# Binding an Acidic Edge Framed by Tryptophans

The patch at issue mixes chemistries that ask for different partners. The target's E105 and E106 sit side by side and carry negative charge, with D78 adding more, while R109 puts a positive charge close by. Around them lie broad, greasy surfaces: W64, W101 and W126, with P65 and P103. Much of this is loop. A binder has to answer the charge without crowding the aromatics, and cover the aromatics without burying charge unpaired.

The target is a catechol 2,3-dioxygenase-like lactoylglutathione lyase family enzyme from Kribbella; the sequence may be one domain of it.

Target sequence: MTEQIPLSGVVLDAPDPRELAKFYRQLLGWEIVQDDENWAQLRGPAGSSKISIQREPHHRPPAWPSEPDRQQMQLHLDFEISDLGEAQQRAVSAGATVMDWQPQEEGVRIFADPVGHVFCLFLPGW

The binder is an antibody Fv, a heavy and a light variable domain. Residues are numbered sequentially along each chain.

Starting heavy and light chains: VH: EVQLVESGGGLVQPGGSLRLSCAASGFDVSKYIIHWVRQAPGKGLEWVAGIFPGGGRIYYADSVKGRFTISADTSKNTAYLQMNSLRAEDTAVYYCARLGSKRFSGFGYWGQGTLVTVSS VL: DIQMTQSPSSLSASVGDRVTITCRASQFIYYNLLAWYQQKPGKAPKLLIYGASSLESGVPSRFSGSGSGTDFTLTISSLQPEDFATYYCQQLFDYPYTFGQGTKVEIK

This is the structural model for those sequences.
Amino acid sequence: MTEQIPLSGVVLDAPDPRELAKFYRQLLGWEIVQDDENWAQLRGPAGSSKISIQREPHHRPPAWPSEPDRQQMQLHLDFEISDLGEAQQRAVSAGATVMDWQPQEEGVRIFADPVGHVFCLFLPGW
Amino acid sequence: EVQLVESGGGLVQPGGSLRLSCAASGFDVSKYIIHWVRQAPGKGLEWVAGIFPGGGRIYYADSVKGRFTISADTSKNTAYLQMNSLRAEDTAVYYCARLGSKRFSGFGYWGQGTLVTVSS
Amino acid sequence: DIQMTQSPSSLSASVGDRVTITCRASQFIYYNLLAWYQQKPGKAPKLLIYGASSLESGVPSRFSGSGSGTDFTLTISSLQPEDFATYYCQQLFDYPYTFGQGTKVEIK
Repeated sequence: MTEQIPLSGVVLDAPDPRELAKFYRQLLGWEIVQDDENWAQLRGPAGSSKISIQREPHHRPPAWPSEPDRQQMQLHLDFEISDLGEAQQRAVSAGATVMDWQPQEEGVRIFADPVGHVFCLFLPGW
Repeated sequence: EVQLVESGGGLVQPGGSLRLSCAASGFDVSKYIIHWVRQAPGKGLEWVAGIFPGGGRIYYADSVKGRFTISADTSKNTAYLQMNSLRAEDTAVYYCARLGSKRFSGFGYWGQGTLVTVSS
Repeated sequence: DIQMTQSPSSLSASVGDRVTITCRASQFIYYNLLAWYQQKPGKAPKLLIYGASSLESGVPSRFSGSGSGTDFTLTISSLQPEDFATYYCQQLFDYPYTFGQGTKVEIK
């Protein structure tokens, strides 16, 4: 069989990697394993891809929903959770913003992290 | 198995009232938006109202605002449409519906419909 | 409100024909939040296509959807006797979740 290439992680842009790493630690319960001015990294449960944060002073918050004349999100993170209400309280307590437009809200809740990256918390099967 | 069953339709005079029920089984009504869609005889589909009992949100079409009230009783797993000040143009088959199971689905589950006739 | 306009309002076709129905939105429908339904007389609508192009489970592959933004198309590649029905599009981007006026497909 051809050996598969694993996805090692995703890298987010942010003006301050350390500050954004604290948000994801609180949101996800993951461990910060690198905490530098230009680069931070979180390690999740065994088998999870990593989340890293690279310093980008020109980072601009993307639009939600997408609009032609505004910054496109291009990517977003999806996290599976077991209860939307509890997950929303946790995200807001960590510093997330609940987005105004929430399509098909029964199973998905859409947020911006503190620097505007869009992410979703969703129930199994959604 | 997801099922929706409407009841409560009938003949009513203009200005009268009816309450429709949408009894759900196979899922918890508090976790989904229940929608009402109507269809006048020989006409197309018209979305009327929706309720998200677990989220406390309610939506109405302009044609029914102020006259219809949507509600739910989660202990009975049932949604209701209270229709007041009924008019001849409210004559229709009324369906309840729910989104399908896939992300970004349309209305994958429908009841059989209940007929409301508003006539003098 | 987002108005959905279907074309044509009715058509006559023979078994085996390729049938195309269009749906135009009065505003841009982001993320292809558009569904297609089939309805036979005396019955509730049946979901065929969601997300503009995704085929609902159990729906024959002769049905397909395409388009984005404001212009969407339902295609039946080879019409079968059971496909004579009325077809509706619906946007699910913004409340109220409006339907097109319908397209009746009749036997020629």

The structures here are modelled, and every verdict on binding is a computed prediction from the modelled interface, not a measurement.

In the starting model, heavy CDR-H1 and CDR-H2 face E105 and E106, CDR-H3 runs from Q104 to D78 and W126, and the light chain covers W64, P65, S66 and W101. Each round edits the running best, which changes only when an edited design is predicted to bind better.

## Heavy L99P

The edit is L to P at position 99 of the heavy chain, in CDR-H3. L99 rests its nonpolar side chain against the target's Q104 and E106.

With L99P in place, predicted binding falls, and the starting design remains the running best. The model cannot place P99 with confidence. A likely reason is that proline is smaller and more rigid than leucine, and so fills this spot less well.

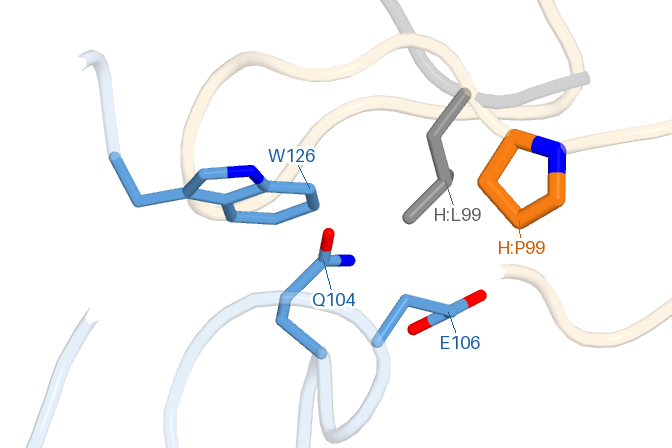
Close-up of heavy L99P, old side chain gray and new one orange, with target residues Q104, E106 and W126 in blue. Throughout, dashed lines are the polar contacts of just the one model drawn; the text counts only contacts that most of the models share.

## Heavy F52L

The edit is F to L at heavy position 52, in CDR-H2. F52 lies against the target's E105 and E106.

For F52L, predicted binding to the target is lower, so the running best keeps F52. The new leucine has no reliable placement in the model. Leucine is nonpolar too, but it lacks the flat aromatic ring, and losing that surface beside the two glutamates probably costs contact.

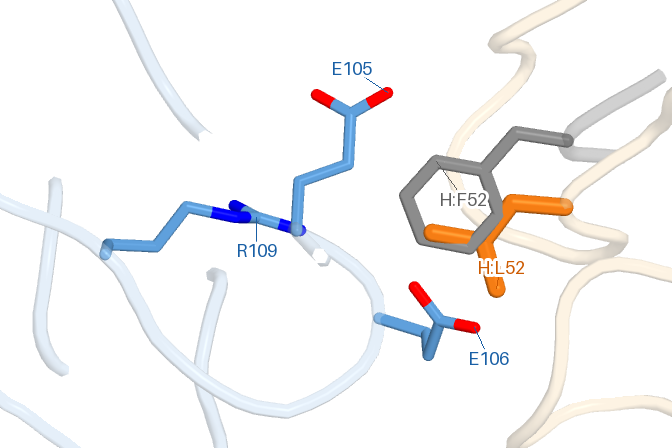
Close-up of heavy F52L with target residues E105, E106 and R109.

## Heavy I33Y with heavy G55R

Two heavy-chain edits come together: I to Y at position 33 in CDR-H1, and G to R at position 55 in CDR-H2. I33 packs against E105 and E106, and its backbone hydrogen-bonds to E106. G55 has no steady contact with the target.

Model output for I33Y with G55R: improved predicted binding to the target. Both edits are carried forward in a new running best.

Y33 now hydrogen-bonds to E105 and still packs against both glutamates. R55 forms a salt bridge with E105 and packs along R109, though that sets two positive charges near each other. Elsewhere, heavy R103 gains contact with V108, while heavy Y32 loses W126 and heavy Y59 loses its hydrogen bond to E105. Added polar and positive groups plausibly suit the acidic E105, but this round cannot divide the credit.

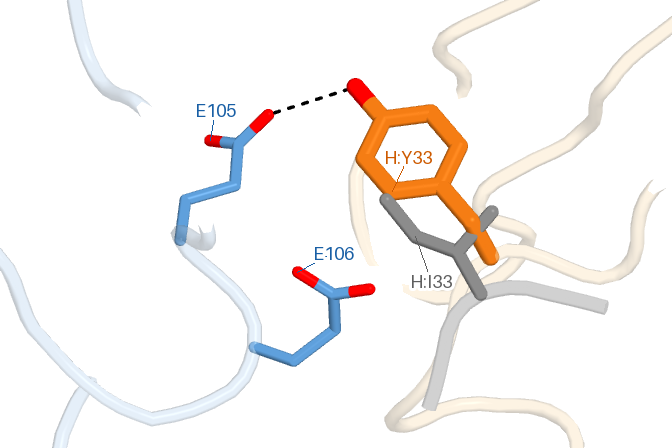
Close-up of heavy I33Y with target residues E105 and E106.

## Heavy Y32T with heavy R103Y

The edits are Y to T at heavy position 32, in CDR-H1, and R to Y at heavy position 103, in CDR-H3. Y32 packs against E106. R103 makes a salt bridge with the target's D78, hydrogen-bonds to the backbone of W126, and packs against V108 and W126.

Entry Y32T with R103Y, predicted effect: strongly unfavorable for binding. The running best is unchanged.

Neither new side chain is placed with confidence. Tyrosine carries no positive charge to pair with D78, which probably contributes, but the share owed to each edit is unknown.

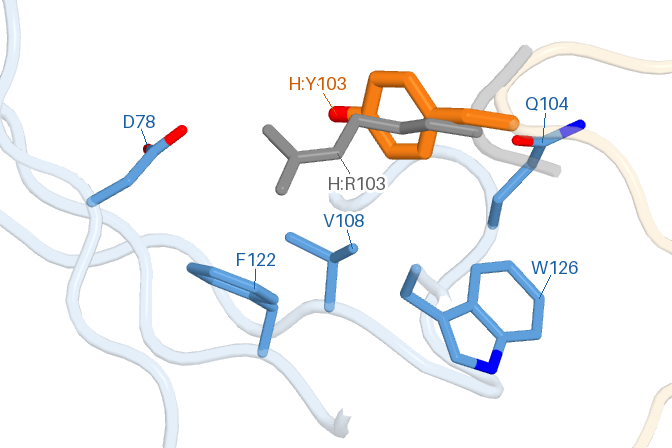
Close-up of heavy R103Y with target residues D78, Q104, V108, F122 and W126.

## Heavy Y32W

Position 32 of the heavy chain is edited alone this time, Y to W. In the running best, Y32 packs against E106 only.

If Y32W is applied to the binder, binding is predicted to go down, and Y32 stays. Yet W32 keeps E106 and adds contact with W126, so the contact list doesn't explain the loss. More contact, even between two aromatic residues, is not automatically a better interface.

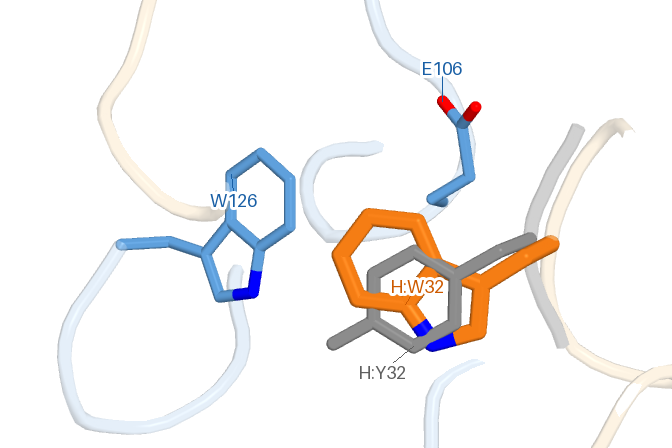
Close-up of heavy Y32W with target residues E106 and W126.

## Heavy S105A with light L33F

This round pairs S to A at heavy position 105, in CDR-H3, with L to F at light position 33, in CDR-L1. S105 contributes a backbone hydrogen bond to the target's Q104. Light L33 packs against W101.

In this model, S105A with L33F appears to leave the binder better at binding the target. Both edits join the running best.

A105 keeps the backbone hydrogen bond, which doesn't depend on the serine side chain. Light F33 still covers W101 and now also reaches P103 and Q104, and heavy S101 gains contact with W126. The larger aromatic ring may help by covering more nonpolar surface, though the two edits are not separated.

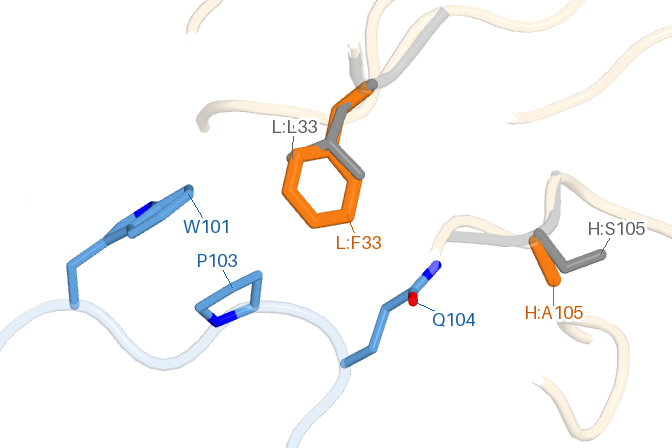
Close-up of light L33F and heavy S105A with target residues W101, P103 and Q104.

## Heavy A105R with light F93W

The edits are A to R at heavy position 105 and F to W at light position 93, in CDR-L3. A105 offers its backbone hydrogen bond to Q104. Light F93 packs against W101 and makes a backbone hydrogen bond to it.

With A105R and F93W in place, predicted binding falls sharply. The running best stands.

Both backbone hydrogen bonds survive. W93 adds contact with P65, while light Y31 loses its own contact there; heavy S101 gains a backbone hydrogen bond to W126. Both new side chains are much bulkier, so crowding is a fair suspicion, but the contacts neither prove it nor say which edit does the harm.

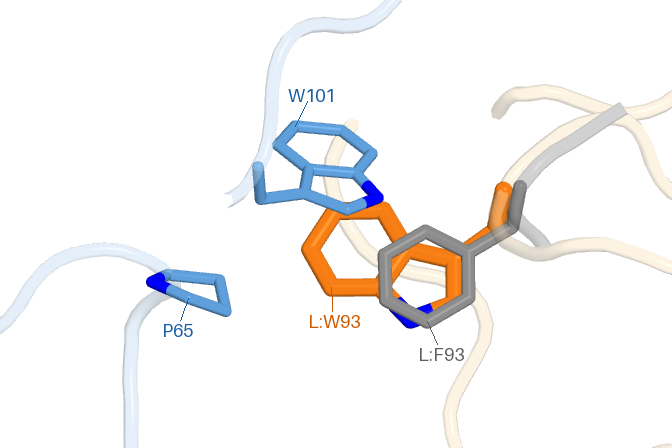
Close-up of light F93W with target residues P65 and W101.

## Heavy R55E with heavy R57S

Both edits fall in CDR-H2: R to E at heavy position 55 and R to S at heavy position 57. In the running best, each arginine makes a salt bridge with E105. R55 also hydrogen-bonds to Q88 and packs along R109, and R57 packs against E105.

For R55E with R57S, predicted binding to the target is much lower, and both arginines remain in the running best.

E55 finds a salt bridge with R109, but S57 only grazes E105. The pair of edits removes two positive charges and adds a negative one beside an acidic residue, the probable reason for the loss. How much each contributes is open.

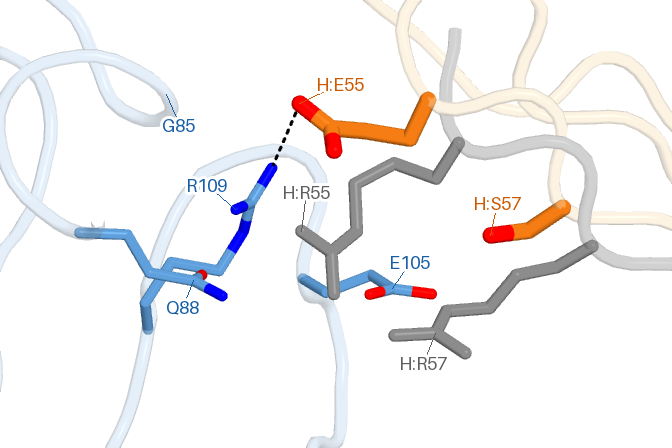
Close-up of heavy R55E and heavy R57S with target residues G85, Q88, E105 and R109.

## Heavy G100A

The edit is G to A at heavy position 100, in CDR-H3. G100 makes only slight contact with the target's W126.

Model output for G100A: improved predicted binding to the target. A100 enters the running best.

The contact with W126 is as slight as before, and heavy R55 loses its hydrogen bond to Q88. Nothing in the contacts accounts for the gain.

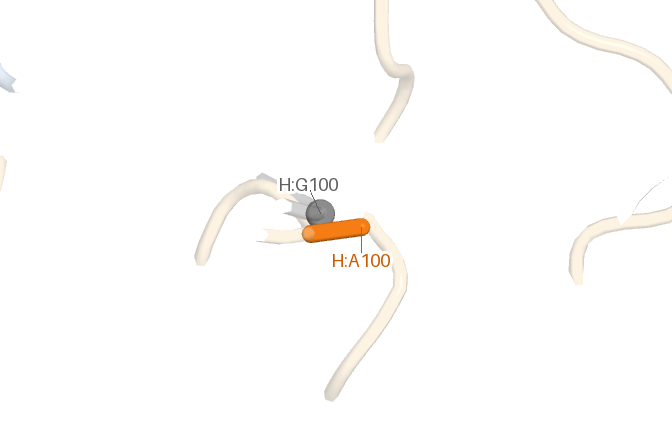
Close-up of heavy G100A, where no target residue is close enough to be drawn.

## Heavy A100E with heavy S101P

Neighbouring CDR-H3 residues change together: A to E at heavy position 100 and S to P at heavy position 101. A100 sits lightly by W126, and S101 packs against it.

Entry A100E with S101P, predicted effect: strongly unfavorable for binding. The running best keeps A100 and S101.

Neither replacement has a dependable position in the model. A charged glutamate next to a largely nonpolar tryptophan is a poor match, and may be part of the cause; the effect of P101 cannot be separated from it.

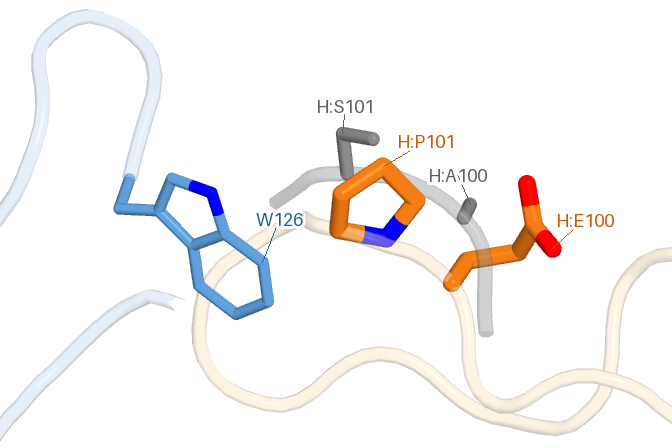
Close-up of heavy S101P and heavy A100E with target residue W126.

## Heavy L99Y

The edit is L to Y at heavy position 99. In the running best, L99 packs against Q104.

If L99Y is applied to the binder, binding is predicted to go down by a large margin, so L99 stays.

Y99 touches P103, Q104 and E106 only lightly. Heavy K102 gains a backbone hydrogen bond to Q104, while heavy A105 loses its own. Tyrosine is larger than leucine and has a polar hydroxyl, and probably disturbs the close fit of this loop.

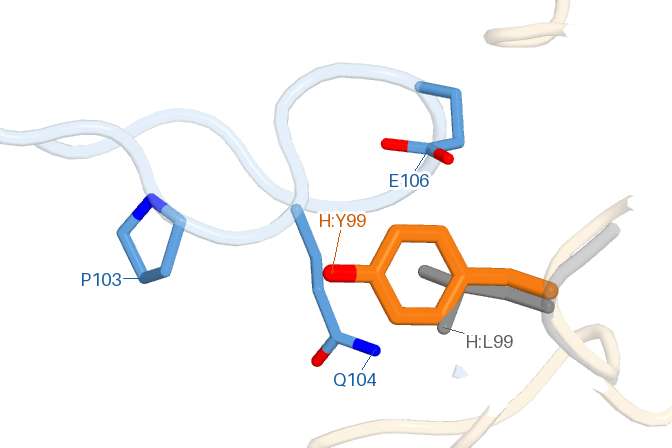
Close-up of heavy L99Y with target residues P103, Q104 and E106.

## Heavy R55S with light Y30T

The edits are R to S at heavy position 55 and Y to T at light position 30, in CDR-L1. R55 holds its salt bridge with E105 and packs along R109. Light Y30 packs against the target's S66.

In this model, R55S with Y30T appears to leave the binder about as good at binding the target as before. With no gain, neither edit is adopted.

S55 has no steady contact, and T30 only brushes P65 and S66. The salt bridge from R55 may therefore be worth little overall, perhaps because R109 repels the same arginine, although one edit could be masking the other.

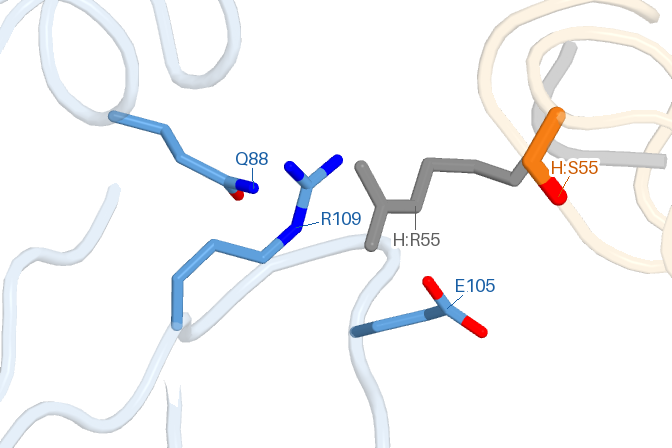
Close-up of heavy R55S with target residues Q88, E105 and R109.

## Heavy R55F

Heavy position 55 changes alone, R to F. The arginine's contacts are the salt bridge with E105 and the packing along R109.

With R55F in place, predicted binding falls, and R55 stays in the running best.

F55 still packs against R109 but cannot pair with E105, and heavy R57 now lies close to R109, like charge near like. A bulky nonpolar ring probably sits poorly among these charged groups.

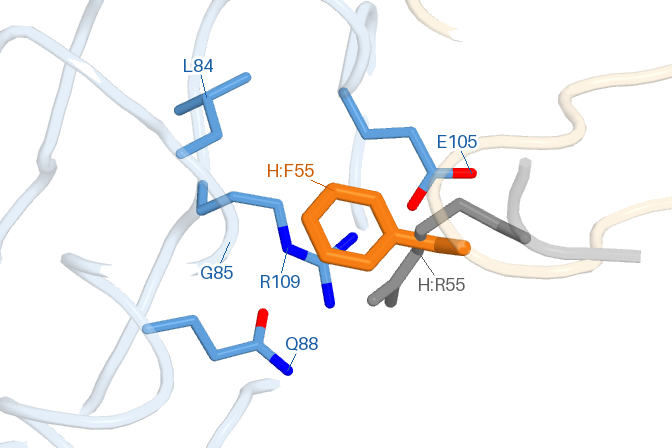
Close-up of heavy R55F with target residues L84, G85, Q88, E105 and R109.

## Heavy S101L

The edit is S to L at heavy position 101. S101 packs against W126.

For S101L, predicted binding to the target is lower, and the running best keeps the serine. L101 packs against the same tryptophan, so the contacts don't show what is lost. The larger side chain may simply have too little room.

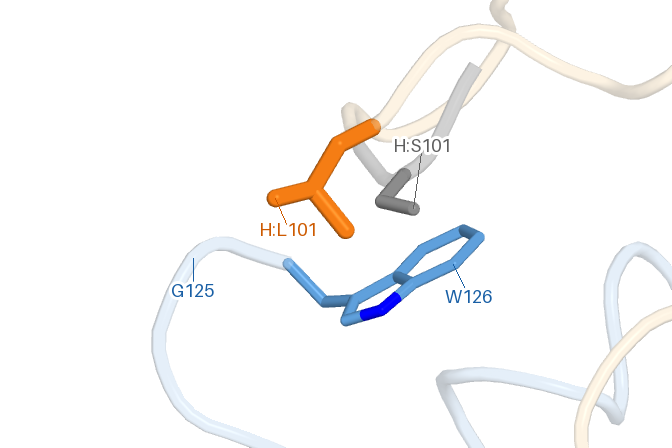
Close-up of heavy S101L with target residues G125 and W126.

## Heavy Y33I with light F33L

The edits are Y to I at heavy position 33 and F to L at light position 33. Heavy Y33 hydrogen-bonds to E105 and packs against E105 and E106. Light F33 covers W101, P103 and Q104.

Model output for Y33I with F33L: essentially unaltered predicted binding to the target. The running best is kept as it is.

I33 packs against E106 and makes a backbone hydrogen bond to it, while L33 touches only W101. Fewer contacts bring no clear penalty, so the two larger aromatics may matter less than their contacts suggest, unless the edits offset each other.

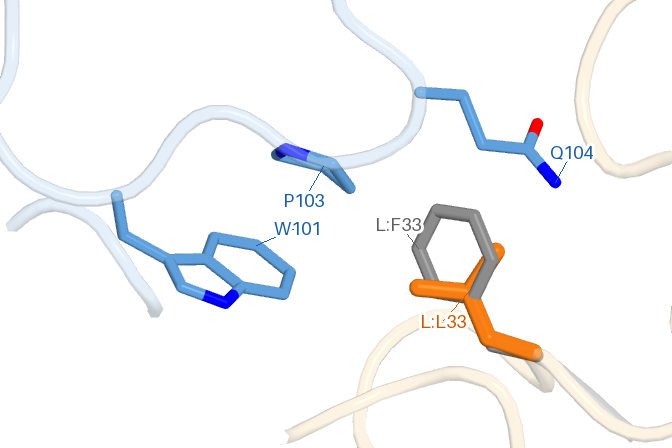
Close-up of light F33L with target residues W101, P103 and Q104.

## The overall best design

The best design is the one reached with G100A. It carries heavy I33Y, G55R, G100A and S105A, and light L33F. It is predicted to bind far better than the start, with moderate confidence in its modelled interface.

Final heavy and light chains: VH: EVQLVESGGGLVQPGGSLRLSCAASGFDVSKYYIHWVRQAPGKGLEWVAGIFPGRGRIYYADSVKGRFTISADTSKNTAYLQMNSLRAEDTAVYYCARLASKRFAGFGYWGQGTLVTVSS VL: DIQMTQSPSSLSASVGDRVTITCRASQFIYYNFLAWYQQKPGKAPKLLIYGASSLESGVPSRFSGSGSGTDFTLTISSLQPEDFATYYCQQLFDYPYTFGQGTKVEIK

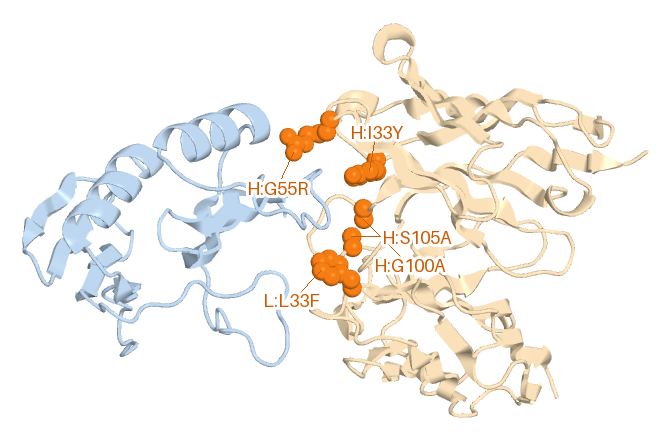
The whole final complex, target pale blue and binder pale orange, with the side chains that differ from the start as orange spheres.

## What this target wants from a binder

The predictions favor positive charge facing the acidic residues. Heavy R57 pairs with E105 and heavy R103 with D78, and both are lost only in rounds that fare much worse, though always alongside another edit. Heavy position 55 is more forgiving: arginine and serine come out level, the serine alongside light Y30T. Phenylalanine is worse there, and glutamate belongs to a combination that does badly.

Beside E105 and E106, heavy position 52 favors phenylalanine over leucine, and heavy position 32 favors tyrosine over the larger tryptophan. At heavy position 33, tyrosine offers a hydrogen bond, but its advantage over isoleucine is unproven.

CDR-H3 favors a close fit. Position 99 wants leucine; both proline and tyrosine lose. Position 100 prefers alanine to glycine, and position 101 prefers serine to leucine. Position 105 works with a small residue whose backbone reaches Q104; arginine there appears only in a failing pair.

On the light chain, an aromatic or nonpolar side chain at position 33 suits W101, with phenylalanine not clearly ahead of leucine. Y31 and F93 also cover that tryptophan; Y31 is never edited, and F93 is changed only alongside A105R.

What to avoid, on these predictions, is bulk added to CDR-H3, negative charge placed toward E105, and the assumption that a longer contact list means tighter binding.